Fitting a minibinder to ribonuclease VapC

How can a small protein grip a surface where greasy and charged side chains lie together? This site on ribonuclease VapC, from an Armatimonadota bacterium, is largely helical and mixes leucines and isoleucines with glutamates, an aspartate and an arginine. Covering the nonpolar groups is generally favorable, but stripping water from a charge is costly unless it finds a partner.

Target: MSEVPPPSPICVDASVVAAILMPDPLSEAATRAWQSWLAGGRILVAPVHYAAEAVSAIRRWALFGQVSVEEETAALTDLLTRIFPLVEVPAHNPETWHRACVLARRELRRAGVYDTLYLAVAEEMGAEFWTGDQNLERALTADGRPLPPWIHILTP

Starting binder, 67 residues: DDEAEIARVARRIRRLADFLSILAQLMDRARGDGDEGRFRKYAAAYNETREDFRRYARRLRRLEEER

Predicted starting complex, target first:
Amino acid sequence: MSEVPPPSPICVDASVVAAILMPDPLSEAATRAWQSWLAGGRILVAPVHYAAEAVSAIRRWALFGQVSVEEETAALTDLLTRIFPLVEVPAHNPETWHRACVLARRELRRAGVYDTLYLAVAEEMGAEFWTGDQNLERALTADGRPLPPWIHILTP
Amino acid sequence: DDEAEIARVARRIRRLADFLSILAQLMDRARGDGDEGRFRKYAAAYNETREDFRRYARRLRRLEEER
Repeated sequence: MSEVPPPSPICVDASVVAAILMPDPLSEAATRAWQSWLAGGRILVAPVHYAAEAVSAIRRWALFGQVSVEEETAALTDLLTRIFPLVEVPAHNPETWHRACVLARRELRRAGVYDTLYLAVAEEMGAEFWTGDQNLERALTADGRPLPPWIHILTP
Repeated sequence: DDEAEIARVARRIRRLADFLSILAQLMDRARGDGDEGRFRKYAAAYNETREDFRRYARRLRRLEEER
């Protein structure tokens, strides 16, 4: 048997999930990463709201005329039947929510916790967090701070 | 336009094939681990994906024959 510990989970951002399904400049990189994680036995996790964010991202592609209704329906089917079964949503304990608020206040200086709930879940699970959101990268590295090594920015 | 439709259907088939490949690997792991719950979940997704793949494969064949 391998002497190494099992690989850490992957916490996936809705932007990564949407990129797999939509004609996004990140689509090829997201697909390669997704396949590599699953082939490597990585457990995929996300916070409770990621599903609504992923559905909303697909809707925006269709709303702006970048995909047809048929393509939107196919992507939604893939999300519901082929992605959601592979992504686990861990319990959100009171400490999870408190941590998300602290991160929003201290690290991102934002009112909302949508981004920081991903970070709180990743911390609690010992997961590596993957996102395609360069605005989040800029916020995390403000004032010259290094990007934490467990946070990865997907690029084309 | 017929060429654009063929291209869209072909991309769909490739995506479904990728899902089938991953689901098969996950089913093998779940079986090796004795995890019946995960195995059933992945197998259900696999079977539905295979049915979709077959539908799109037939559609592509018809489009190419009518070109």

All structures and binding effects here are predicted by computation, and none is measured. The binder meets the target with two helices. Each round swaps binder residues in the current lead, which at first is the starting design.

Problem 1. If L16D/F19K/A45S/R59Y were made, would binding suffer?

Solution. Yes, predicted binding suffers badly, and the variant has no reliable placement on the target. In the lead, binder Phe19 rests against target Asp78, Arg82 and Ile83, and binder Arg59 pairs with target Glu70, while binder Leu16 and Ala45 only graze the surface. Replacing nonpolar side chains with charges may be costly, but the swaps cannot be judged separately.

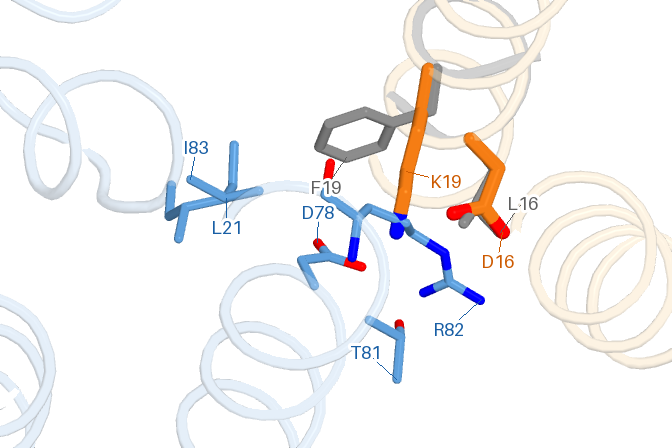
F19K and L16D, laid onto the earlier pose near target Asp78, Arg82 and Ile83, with old side chains gray, new ones orange and target residues blue. These views use one predicted model apiece and draw its polar contacts as dashes; the text counts only contacts that most of the models share.

Problem 2. Where does L16Q/F19H/R38K/K41I stand relative to the current lead?

Solution. Far behind in predicted binding, again without a trustworthy pose. Binder Leu16 and Phe19 once more turn polar. The swaps also alter binder Arg38, which pairs with target Glu88, and Lys41, whose hydrogen bond to the backbone of target Pro85 an isoleucine side chain cannot make. Any of these could contribute.

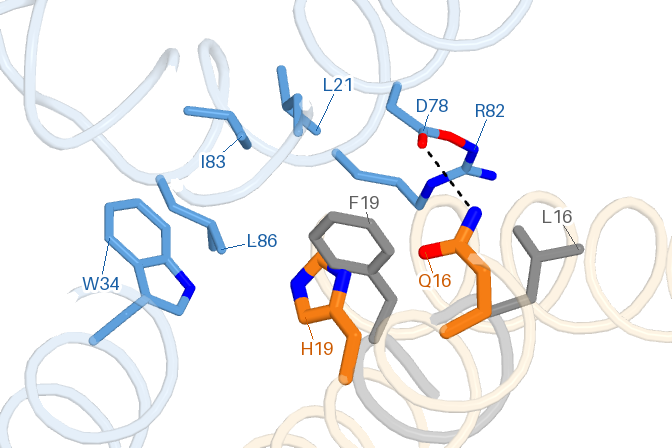
F19H and L16Q near target Leu21, Asp78, Arg82 and Ile83.

Problem 3. Would I22V/Y42M/E48M/T49W disrupt binding?

Solution. Yes, predicted binding is severely disrupted, and no dependable pose emerges. In the lead, binder Ile22 meets target Gln35 and Leu38, Tyr42 meets target Leu86, Glu48 meets target Thr81, and Thr49 hydrogen-bonds to target Arg82. Valine may reach too little and tryptophan may crowd its neighbors, though neither is tested alone.

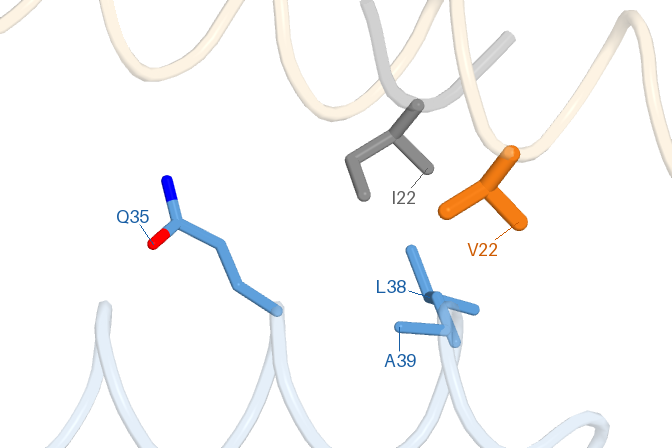
I22V near target Gln35, Leu38 and Ala39.

Problem 4. Does R15K improve binding, or is it a liability?

Solution. It improves predicted binding and becomes the current lead. Binder Arg15 lay against target Leu21, bonded to its backbone and paired with target Asp78. Lysine gives up that salt bridge but hydrogen-bonds to the backbones of both Ile20 and Leu21, so its compact amine may suit these carbonyls better. Elsewhere, binder Lys41 gains a salt bridge to target Glu88, while binder Arg12 and Leu26 lose some packing.

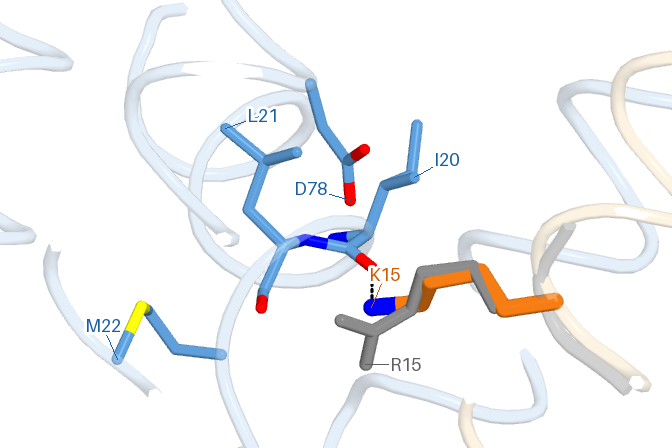
R15K near target Ile20, Leu21, Met22 and Asp78.

Problem 5. After R8I/L23F/L26A/K41R, does the binder hold the target more or less avidly?

Solution. More avidly, the prediction suggests, and all four swaps are carried forward. Binder Leu23 only brushed target Leu86, whereas the larger Phe23 lies against both Leu86 and Arg82. Binder Ala26 settles against target Leu38, Arg41 keeps the lysine's contacts with target Pro85 and Glu88, and Ile8 has no lasting partner. Binder Arg11 also pairs with target Glu71. Fuller nonpolar contact is a plausible cause, but the credit belongs to the set.

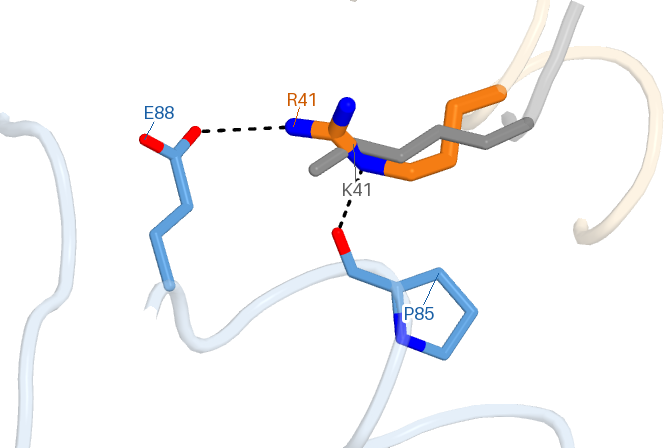
K41R beside target Pro85 and Glu88.

Problem 6. Is R12K/S21D/A26L/E48D an improvement over the current lead?

Solution. No, it is a predicted step backward. Binder Lys12 keeps the salt bridge to target Asp78 but loses arginine's contact with target Ala74. Binder Asp21 loses serine's faint touch on target Gln35, and Leu26 meets target Leu38 as alanine did. Binder Asp48 gains a salt bridge to target Arg82, which apparently cannot offset losses that include the pairing of binder Arg11 with target Glu71.

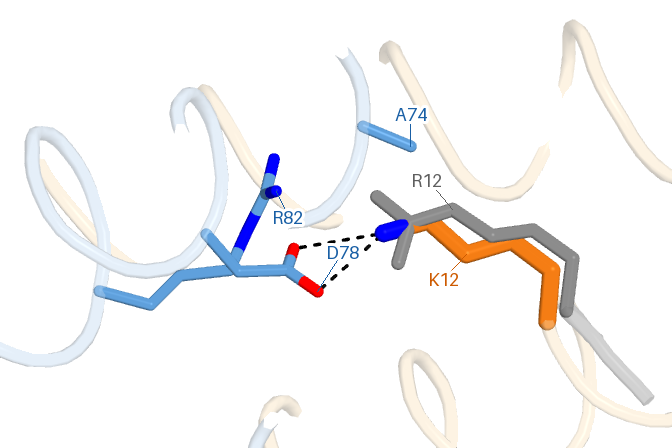
R12K near target Ala74, Asp78 and Arg82.

Problem 7. If R14A were made, would binding suffer?

Solution. No, it is expected to hold steady. Neither arginine nor alanine at this position in the binder's first helix keeps contact with the target, so the charge seems dispensable. As with any tie, the current lead stays.

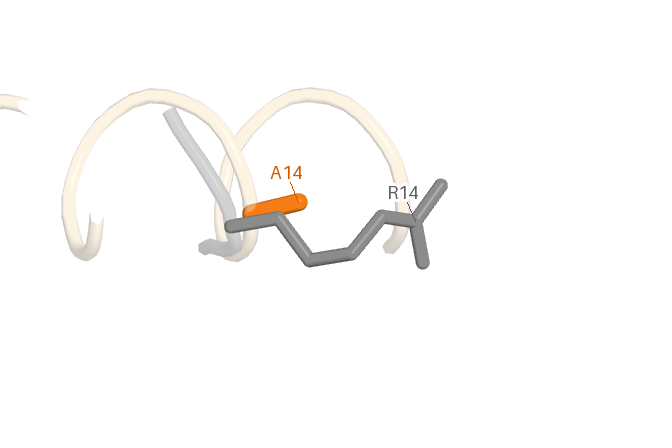
R14A, with no target residue close enough to be drawn.

Problem 8. Where does R41E stand relative to the current lead?

Solution. Behind it in predicted binding. Binder Glu41 still touches target Pro85, but loses arginine's hydrogen bond to that backbone and its salt bridge to target Glu88. Contacts of binder Lys15 and Ile22 loosen too. The likely reason is that glutamate cannot donate that bond and brings a negative charge toward another.

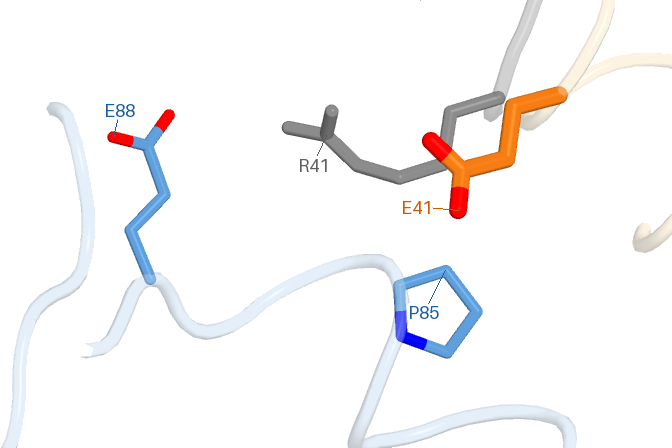
R41E beside target Pro85 and Glu88.

Problem 9. Would E48S disrupt binding?

Solution. No, predicted binding looks undisturbed, and the lead is unchanged. Binder Glu48, on the second helix, only skims target Arg82, and serine does the same. Opposite charges this loosely associated seem to add little.

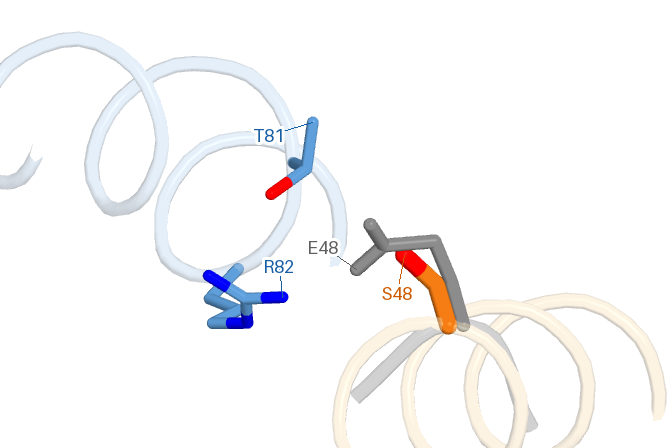
E48S near target Thr81 and Arg82.

Problem 10. Does E48L improve binding, or is it a liability?

Solution. Neither; it is predicted to be neutral and is not kept. Leucine also just grazes target Arg82. Since acidic, small polar and greasy side chains fare alike, binder position 48 probably lies at the margin of the interface.

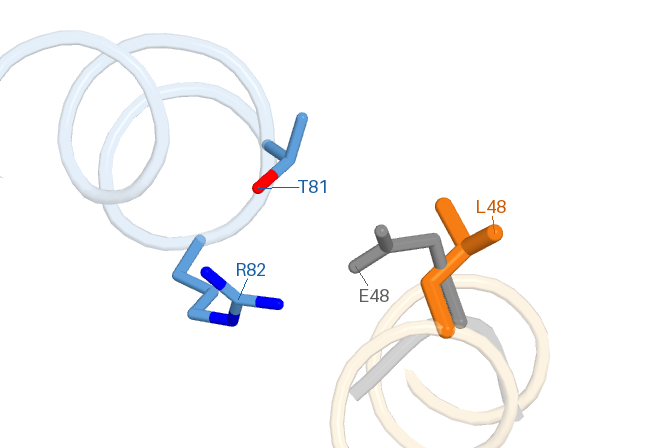
E48L near target Thr81 and Arg82.

Problem 11. After R38S, does the binder hold the target more or less avidly?

Solution. Less avidly, according to the prediction. Binder Arg38 lies against target Ile43 and pairs with target Glu88, and serine appears too short to reach either. Binder Arg41 loses its own bridge to Glu88 and binder Ala45 leaves target Pro85, suggesting that position 38 helps seat the second helix.

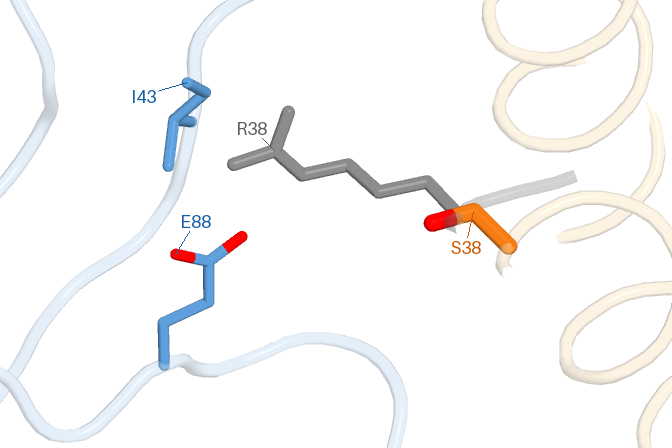
R38S near target Ile43 and Glu88.

Problem 12. Is D1G/R12V/D18Q/Q25L an improvement over the current lead?

Solution. Yes, a predicted improvement, and it becomes the current lead. Binder Val12 keeps the contact with target Ala74, shedding both a salt bridge to target Asp78 and an unfavorable closeness to target Arg82. Binder Leu25 covers target Gln35 as well as Ala39, which glutamine already touched. Binder Gln18 stays against target Thr31, and position 1 remains out of contact.

Elsewhere, binder Ile8 reaches target Glu70, Phe19 reaches target Leu21, and Ser21 hydrogen-bonds to target Gln35. Trading polar groups for nonpolar ones may let the first helix sit more snugly, although no swap is isolated.

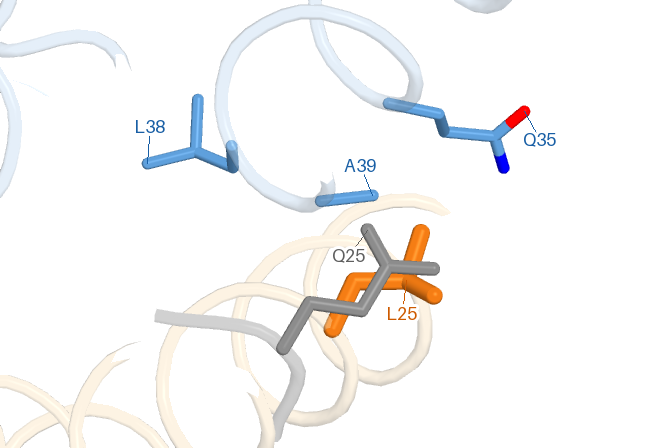
Q25L near target Gln35, Leu38 and Ala39.

Problem 13. If F23Y were made, would binding suffer?

Solution. No, it is predicted to hold steady, so Phe23 stays. Tyrosine preserves the ring's contacts with target Arg82 and Leu86 and adds a hydrogen bond to the Arg82 backbone, while binder Ile22 slips off Leu86. The new bond may merely repay the cost of taking a hydroxyl out of water.

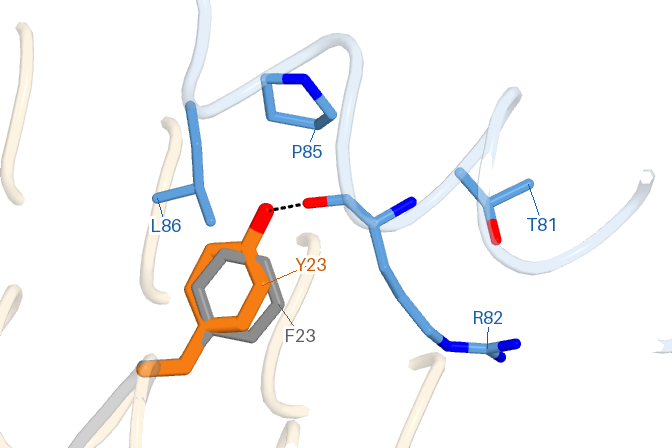
F23Y near target Arg82, Pro85 and Leu86.

Problem 14. Where does R38H stand relative to the current lead?

Solution. Level with it in predicted binding, and Arg38 is retained. Histidine still lies against target Ile43 and replaces the salt bridge to target Glu88 with a hydrogen bond. Set beside the serine result, this suggests that reaching both partners matters more than carrying a full charge.

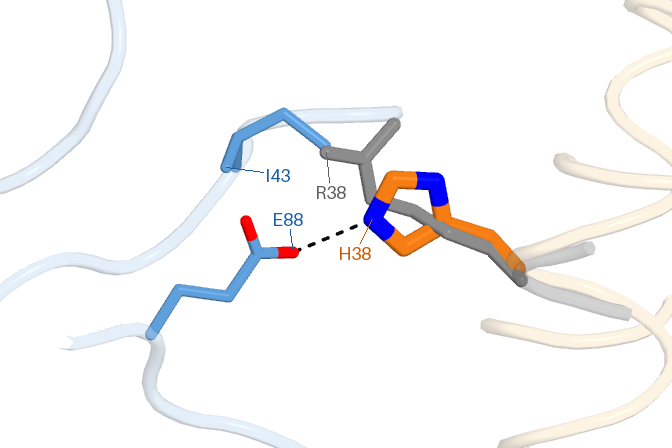
R38H near target Ile43 and Glu88.

Problem 15. Would R11K/L16Y/I22F/Y42V disrupt binding?

Solution. Yes, the prediction is for weaker binding. Binder Phe22 adds target Trp34 and Gln35 to isoleucine's contacts, and Tyr16 leans on target Arg82. However, binder Lys11 loses the bridge to target Glu71, Val42 trades target Leu86 for Pro85, and binder Ile8 and Val12 lose their hold on target Glu70, Glu71 and Ala74. Extra bulk mid-helix may lift the helix's near end away.

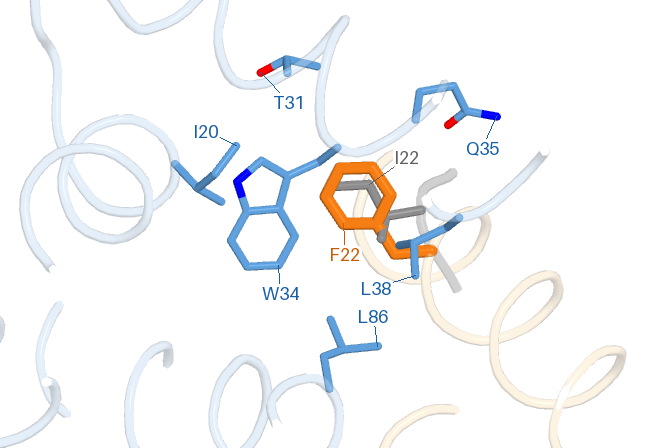
I22F near target Trp34, Gln35, Leu38 and Leu86.

Problem 16. Does F19N/S21Q/F23M/R59K improve binding, or is it a liability?

Solution. It is a serious predicted liability. Binder Phe19 spanned target Ile20, Leu21, Asp78, Arg82 and Ile83. Asparagine hydrogen-bonds to Asp78 and Arg82 but abandons the greasy residues. Binder Gln21 loses the bond to target Gln35, while Met23 and Lys59 keep their predecessors' partners. Losing the ring at 19 is the leading suspect, consistent with rounds 1 and 2, though it never occurs alone.

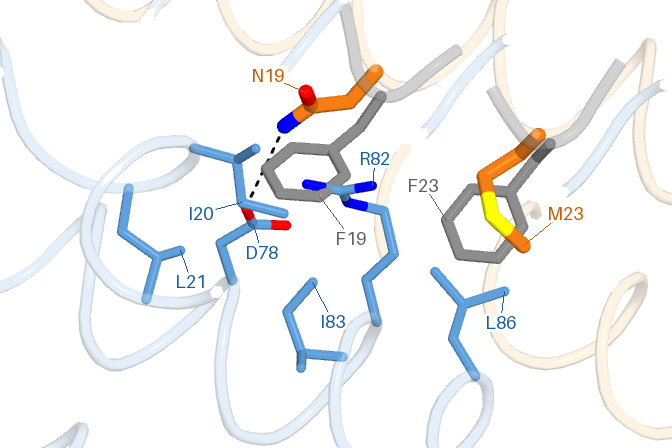
F19N and F23M near target Ile20, Leu21, Asp78, Arg82, Ile83 and Leu86.

Problem 17. After I8F/L16A/L25A/T49Y, does the binder hold the target more or less avidly?

Solution. Far less avidly, by prediction. Binder Phe8 shifts from target Ser68 toward Ala74, which binder Val12 vacates. Binder Ala16 is out of reach of the target, and Ala25 gives up most of leucine's contact with target Gln35 and Ala39. Binder Tyr49 hydrogen-bonds to target Asp78 instead of Arg82, while binder Phe19 loses Asp78 and Leu21. The new rings may be displacing well-seated neighbors.

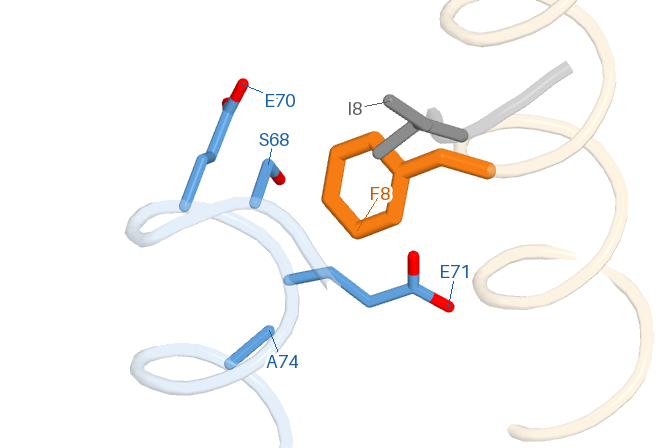
I8F near target Ser68, Glu70, Glu71 and Ala74.

Problem 18. Is I8Y/K15W/R29N/A45V an improvement over the current lead?

Solution. No, it is a large predicted step backward. Binder Lys15, only lightly engaged in this lead, becomes a tryptophan against target Met22 and Pro23. Binder Tyr8 loses target Ser68, and Val45 adds target Arg82. Binder Asn29 bonds to the backbone of target Leu38, giving up arginine's hold on Ala39, Gly40 and Gly41. Binder Val12, Phe19 and Ile22 all lose packing, so the added bulk may unseat the first helix.

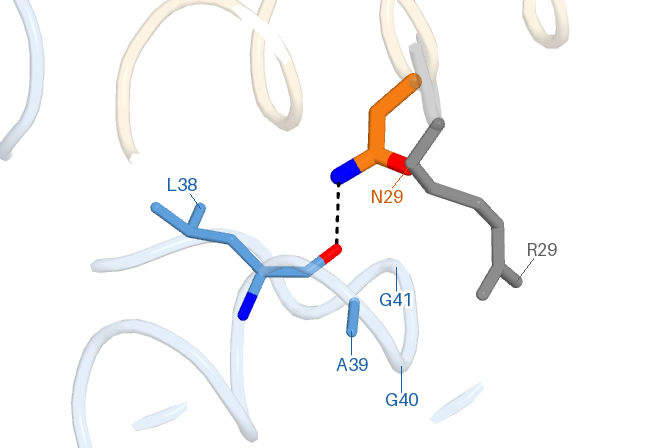
R29N near target Leu38, Ala39, Gly40 and Gly41.

Problem 19. If S21N/I22L/R29A/A45G were made, would binding suffer?

Solution. No, it is expected to hold steady, leaving the lead in place. Binder Asn21 and Ala29 forfeit hydrogen bonds to target Gln35 and the Ala39 and Gly40 backbone, and Gly45 leaves target Pro85. Meanwhile, binder Leu22 trades target Leu86 for Trp34 and Gln35, binder Phe23 gains target Pro85, and binder Leu25 gains target Leu38. Either the new packing compensates or the lost bonds were worth little.

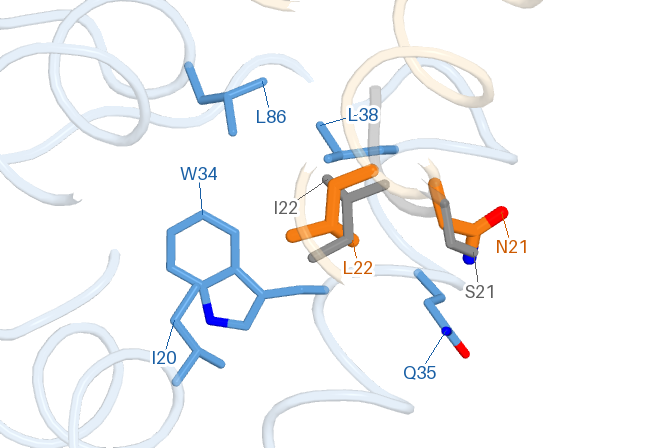
I22L and S21N near target Trp34, Gln35, Leu38 and Leu86.

The best design is the one from round 12, which carries D1G/R8I/R12V/R15K/D18Q/L23F/Q25L/L26A/K41R. Its predicted binding is far better than the starting design's, and its interface is modelled with confidence.

Final binder: GDEAEIAIVARVIRKLAQFLSIFALAMDRARGDGDEGRFRRYAAAYNETREDFRRYARRLRRLEEER

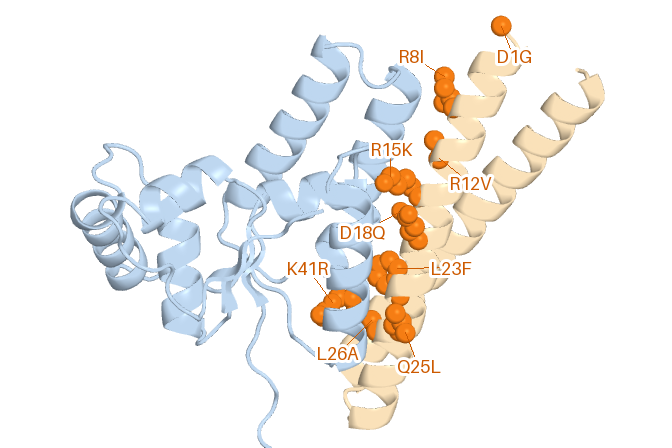
The final complex, with the target pale blue, the binder pale orange and side chains that differ from the start as orange spheres.

What does this target want? The predictions favor a nonpolar face on the binder's first helix: Phe19 over target Ile20, Leu21 and Ile83, an aromatic ring at 23 against target Arg82 and Leu86, and aliphatic residues at 22 and 25 around target Gln35, Leu38 and Ala39. Binder Ile8 and Val12 extend that face toward target Glu70 and Ala74. Most of these preferences are inferred from grouped swaps.

Single swaps give firmer evidence. They favor lysine over arginine at binder position 15, a side chain at 38 that reaches target Ile43 and Glu88, and arginine over glutamate at 41, beside target Pro85 and Glu88. Binder positions 14 and 48 appear tolerant. The best design also pairs binder Arg11, Asp52 and Arg59 with target Glu71, Arg82 and Glu70, respectively.

The predictions argue against an acid at binder position 41 or a very short side chain at 38 and, less certainly, against polar residues at 19 or large rings at 8, 15 and 49. They give little reason to add a hydrogen bond or salt bridge at the expense of existing packing.